Substitutions in a minibinder against a But2 C-terminal domain

The surface covered by the binder was a patch of beta strands and neighbouring loops, with aromatic and aliphatic side chains lying among charged ones. It belonged to the ubiquitin 3 binding protein But2 C-terminal domain-containing protein from Sordariomycetes. All structures and binding effects described here were inferred by computation, not observed.

Target sequence: MAEPVKVPGHNNATYGPVPKKDQLLHVEFVEMAPSPVPVDQIFFLYLRGVMPPSDKDLGTAKLSITLSVVLPDGQHEDPKTYTVPLCTTAFGDAAHLSIRNATGAYVDHLGGGTNDILVDCAIPSVFLQTGTWTFETVASLDDGTCLFAMSLTQWLEGRLNH

Starting binder, 82 residues: MTREERIKIIDEYIAEVKAEGKEEYSKEDLKEIFRTALDKVGNDKKYLYFLLYVYIRAGLADLPIEDGVDLYDVSEEVMKEL

The binder laid its third helix across the target's Phe44, Tyr46 and Leu118, with further contacts from its first and fourth helices and a loop. This design was the initial running best, and each candidate was made from the running best and compared with it.

The first candidate was R3K+F50L+Y72I. In the binder, Arg3 had rested on the target's His96 and formed a salt bridge with Asp120, Phe50 had covered Ala33, Pro34, Ile42 and Phe44, and Tyr72 had touched His10 and Ala33 while hydrogen-bonding to the Met32 backbone. As a result of these substitutions, predicted affinity fell sharply. No reliable binding arrangement emerged, and blame could not be divided among the three.

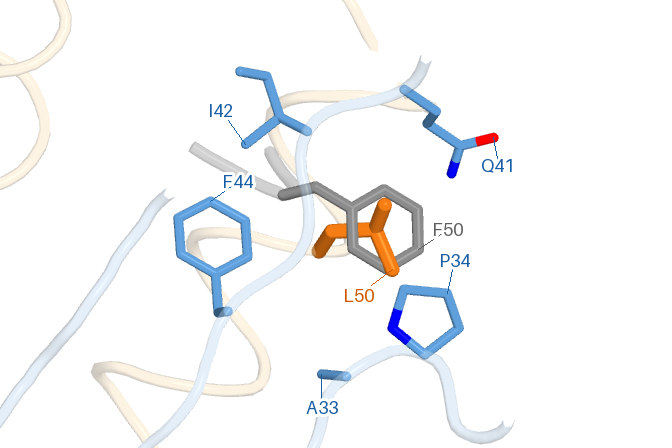
F50L near the target's Ala33, Pro34, Ile42 and Phe44, with the old side chain gray, the new one orange and target residues blue. The close-ups each come from a single predicted structure, whose polar contacts are dashed; some don't hold up in repeat predictions, and the text doesn't count them.

R3I+A58E+D70P again replaced Arg3, along with Ala58, which sat against the target's Tyr46 and Leu118, and Asp70, which hydrogen-bonded to His10. In comparison to the running best, this binder showed a large predicted loss of affinity. Its placement was uncertain. Burying a glutamate, or losing either polar contact, could have been costly.

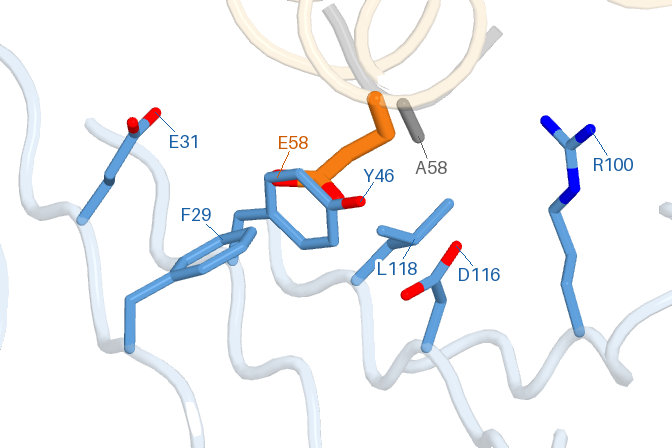
A58E laid onto the earlier pose, near the target's Glu31, Tyr46 and Leu118.

R3Q changed only the arginine that met the target's His96 and Asp120. The predicted binding verdict was much worse. The model could not place this binder with confidence. Glutamine is polar but shorter and uncharged, so the salt bridge was probably an important anchor.

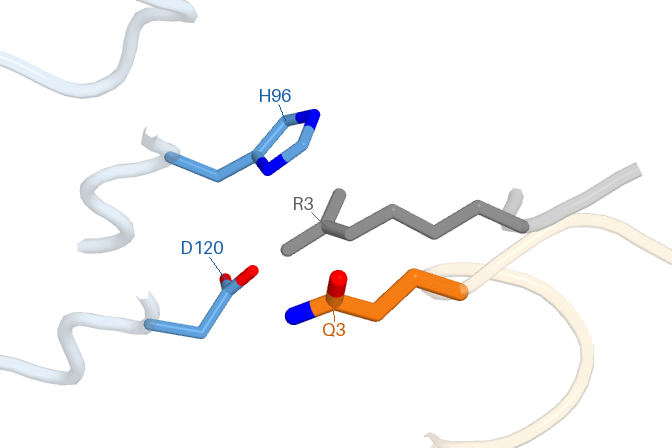
R3Q beside the target's His96 and Asp120.

R3Y+Y53M+A61V replaced that arginine together with Tyr53, which lay on the target's Ala33 and Phe44, and Ala61, which grazed Tyr46 and Arg48. As a result, predicted affinity dropped steeply. There was no dependable pose to inspect, though losing Arg3 might have been enough.

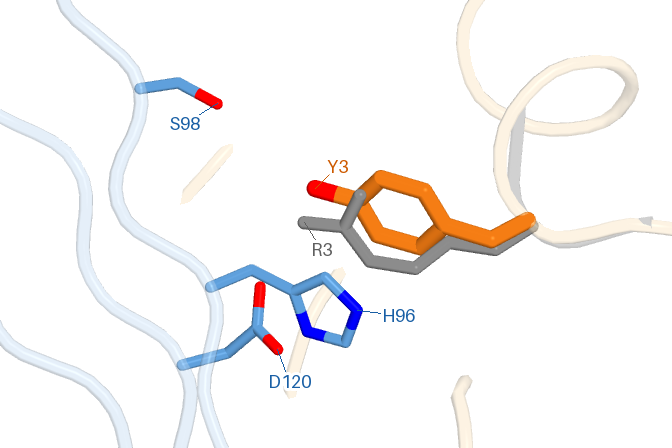
R3Y laid onto the earlier pose, near the target's His96, Ser98 and Asp120.

F50Q+A58D+Y72R put polar side chains in place of Phe50 by the target's Ile42 and Phe44, Ala58 by Tyr46 and Leu118, and Tyr72 by His10 and Met32. Against the running best, modelled affinity was far lower. The binder found no convincing position. An acid at the snug position 58 was one suspect among three.

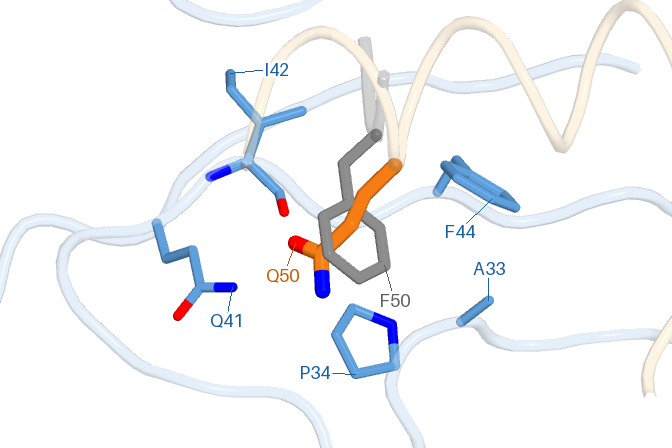
F50Q laid onto the earlier pose, near the target's Ala33, Pro34, Ile42 and Phe44.

In F50N+V54I+M79R, the outgoing residues were Phe50, on the target's Ala33, Pro34, Ile42 and Phe44; Val54, on Phe44, Tyr46 and Leu118; and Met79, which had no lasting contact. The predicted verdict was a large improvement, and this became the running best. Asn50 only brushed Ile42 and Phe44, Ile54 kept the valine's partners, and Arg79 stayed clear of the target. Isoleucine's extra carbon may have filled the hydrophobic patch better, but no substitution was tested alone to settle the credit.

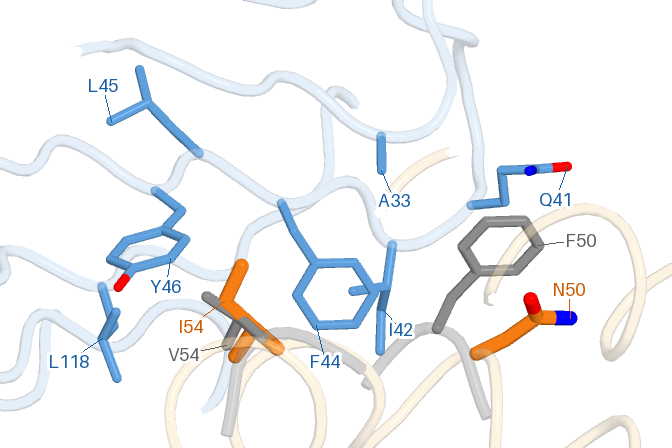
V54I and F50N among the target's Ile42, Phe44, Tyr46 and Leu118.

G59N replaced a third-helix glycine that only skimmed the target's Arg100. As a result of G59N, computed affinity decreased greatly. Asn59 made the same marginal contact, which left the loss unexplained. Perhaps the binder's own fold needed a glycine there.

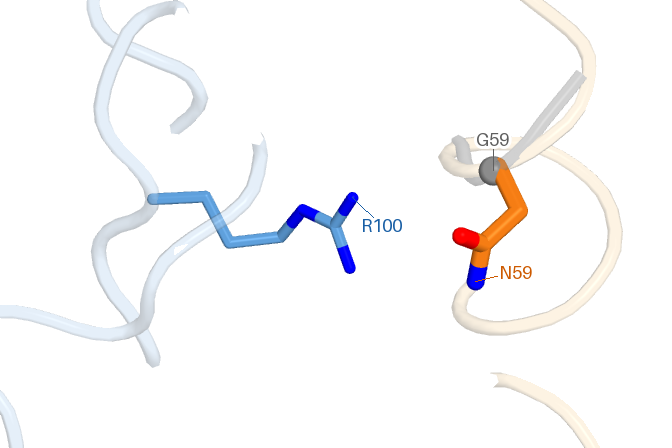
G59N near the target's Arg100.

A61D altered the alanine in light contact with the target's Tyr46 and Arg48. Relative to the running best, this binder showed a large predicted loss. Asp61 pressed against Phe29 and Tyr46 and hydrogen-bonded to the latter, while the binder's Tyr72 lost its bond to the Met32 backbone. The new contacts probably did not repay that loss and the cost of stripping water from a carboxylate.

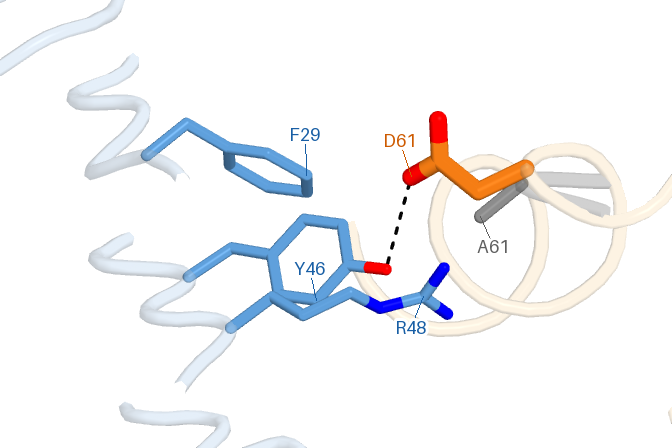
A61D beside the target's Phe29, Tyr46 and Arg48.

Y53M+I54L+Y72Q exchanged Tyr53, on the target's Ala33 and Phe44; Ile54, on Phe44, Tyr46 and Leu118; and Tyr72, which by now lay against His10 and Glu31 while still bonding to Met32. Binding was predicted to be far worse, with no trustworthy pose. Removing two rings and reshaping the central side chain may together have spoiled the fit.

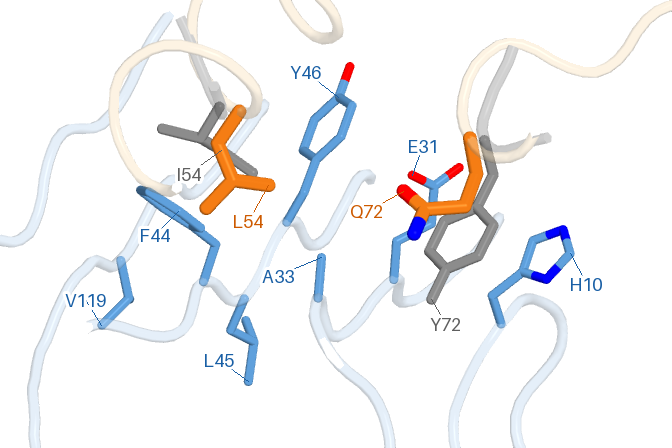
I54L and Y72Q laid onto the earlier pose, near the target's His10, Glu31, Phe44 and Tyr46.

R57D reversed the charge of an arginine that paired with the target's Glu31 and leaned on Tyr46. Predicted affinity fell heavily as a result. Asp57 sat close to Glu31 and the binder shifted, with its Tyr55 losing Ser98 and Tyr106 and its Ala58 losing Leu118. Repulsion had probably replaced attraction, with effects across the interface.

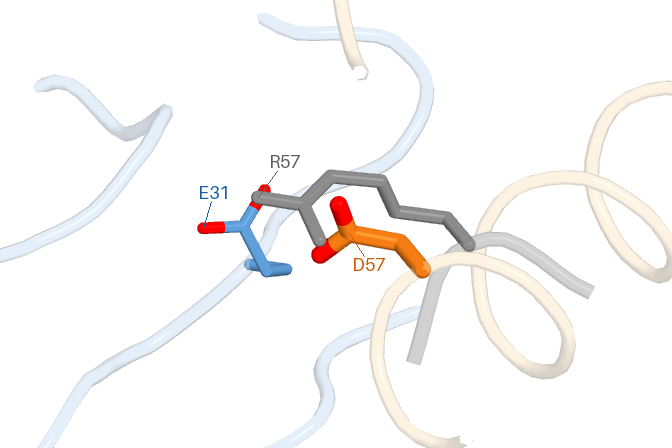
R57D by the target's Glu31, with the old binder laid onto the new pose.

I7V+Y49V+N50M changed three lightly engaged residues: Ile7 near the target's Tyr106, Tyr49 near Phe44, and Asn50 near Ile42 and Phe44. Compared with the running best, this binder was predicted to lose affinity. Val7 settled against Tyr106, Val49 grazed Ile42, and Met50 reached Ile42, Phe44 and Asp120. The contacts did not explain the decline, a reminder that more touching need not mean a better design.

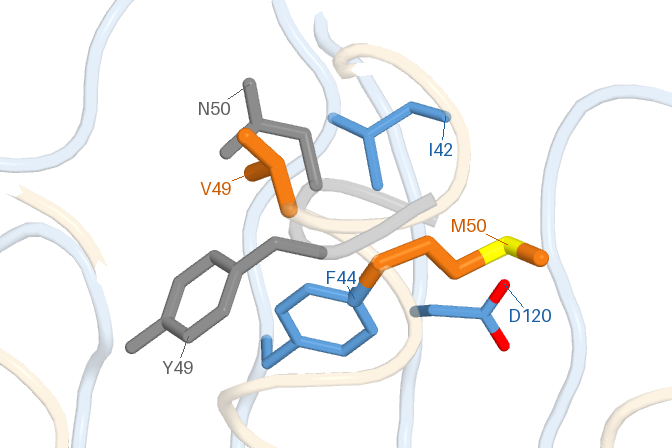
N50M and Y49V near the target's Ile42, Phe44 and Asp120.

R57M put a long, neutral side chain where arginine had met the target's Glu31 and Tyr46. The computed verdict on binding was much worse. Met57 still lay against both residues but could form no salt bridge. Together with R57D, this suggested that the positive charge itself mattered.

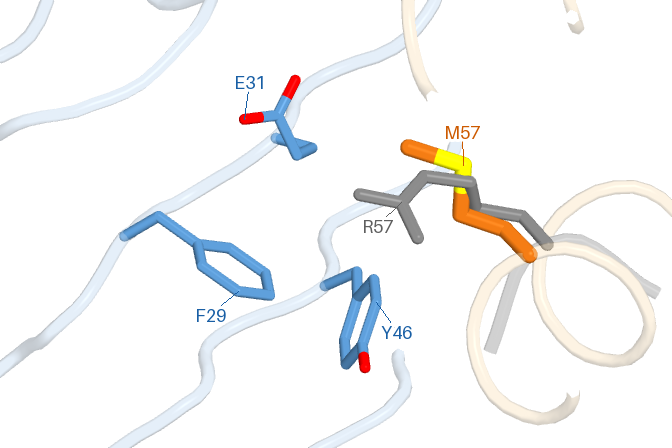
R57M near the target's Phe29, Glu31 and Tyr46.

Y53K replaced the ring covering the target's Ala33 and Phe44. As a result, expected affinity decreased sharply. Lys53 hardly reached Ala33, and the binder's Tyr55 lost its hydrogen bond to Ser98. A flexible, charged chain was probably a poor cover for this nonpolar spot.

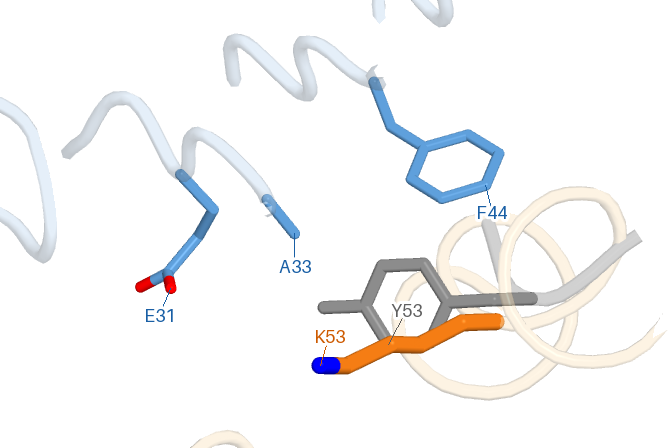
Y53K near the target's Glu31, Ala33 and Phe44.

N50T+R57A+Y72F replaced Asn50, which brushed the target's Ile42 and Phe44; Arg57, the partner of Glu31 and Tyr46; and Tyr72, by His10, Glu31 and Met32. Next to the running best, predicted affinity was far lower. Thr50 remained marginal, Ala57 made no stable contact, and Phe72, lacking a hydroxyl, lay on Phe29, Glu31 and Tyr46 without the Met32 bond. The binder's Tyr55 traded Ser98 and Tyr106 for a hydrogen bond to Asp120, Asp73 gained one to His10, and Ile54 left Leu118. Losing two polar anchors plausibly let the interface slip.

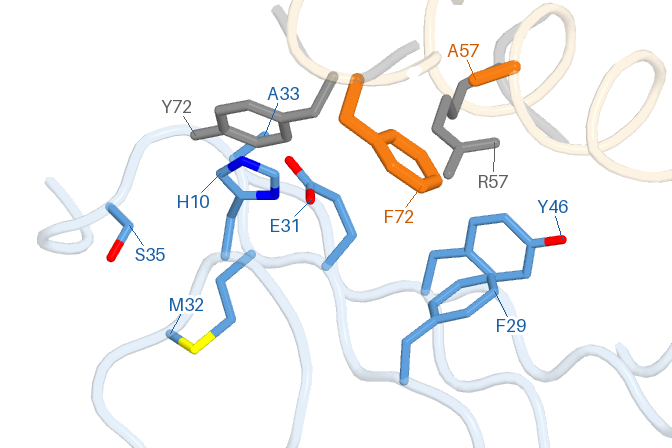
Y72F and R57A near the target's His10, Phe29, Glu31, Met32 and Tyr46.

Y55W enlarged a tyrosine that hydrogen-bonded to the target's Ser98 and nestled against Tyr106 and Leu118. The predicted verdict was a large decline. Trp55 touched Ser98 and Leu118 but lost the hydrogen bond and Tyr106, and the binder's Ile54 came away from Leu118. The site seemed to need tyrosine's size and hydroxyl.

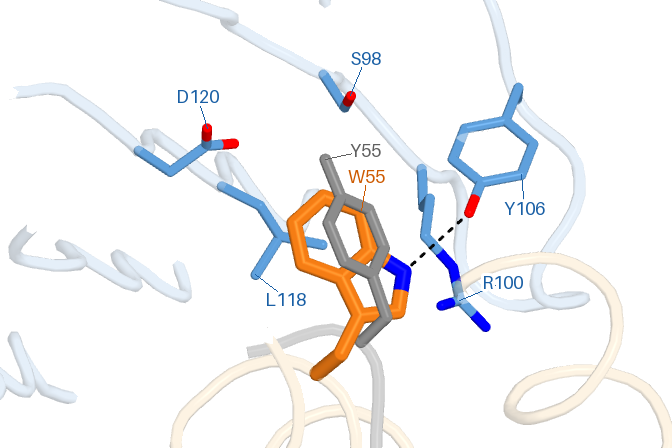
Y55W among the target's Ser98, Tyr106 and Leu118.

I14V shortened a first-helix residue that had no persistent contact with the target. As a result of I14V, predicted affinity increased, and the substitution was kept. Val14 was also away from the interface, so contacts offered no explanation. An adjustment within the binder's fold was one possibility.

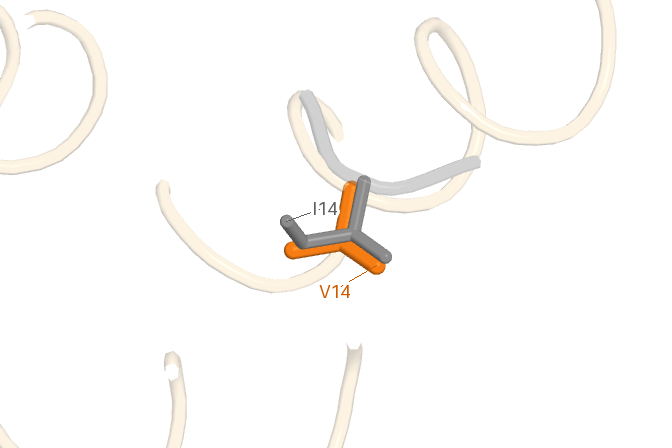
I14V, with no target residue close enough to be drawn.

That candidate was the overall best. It carried I14V+F50N+V54I+M79R, had a confidently modelled interface, and was predicted to bind far better than the start.

Final binder: MTREERIKIIDEYVAEVKAEGKEEYSKEDLKEIFRTALDKVGNDKKYLYNLLYIYIRAGLADLPIEDGVDLYDVSEEVRKEL

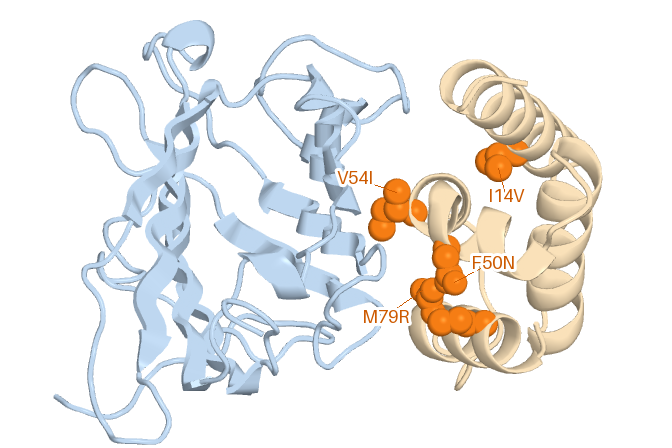
The final complex, with the target pale blue, the binder pale orange and side chains that differ from the start as orange spheres.

The predictions favored a hydrophobic centre held in place by polar anchors. Over the target's Phe44, Tyr46 and Leu118, the binder did best with an aromatic Tyr53, a branched Ile54 and a small Ala58, although positions 54 and 58 were only changed alongside others. Single substitutions gave firmer support for Tyr53, for Arg3 facing the target's Asp120, for Arg57 facing Glu31, and for Tyr55 bonding to Ser98. The final binder also kept Tyr72 on the Met32 backbone, Asp70 on His10, Asp62 on Arg48 and Asp11 on Tyr106, none tested alone. Position 50 did not require a large hydrophobe.

The predictions argued against removing either arginine's charge, placing an acid at binder position 57 or 61 and possibly 58, putting lysine at 53, or enlarging Tyr55 or Gly59.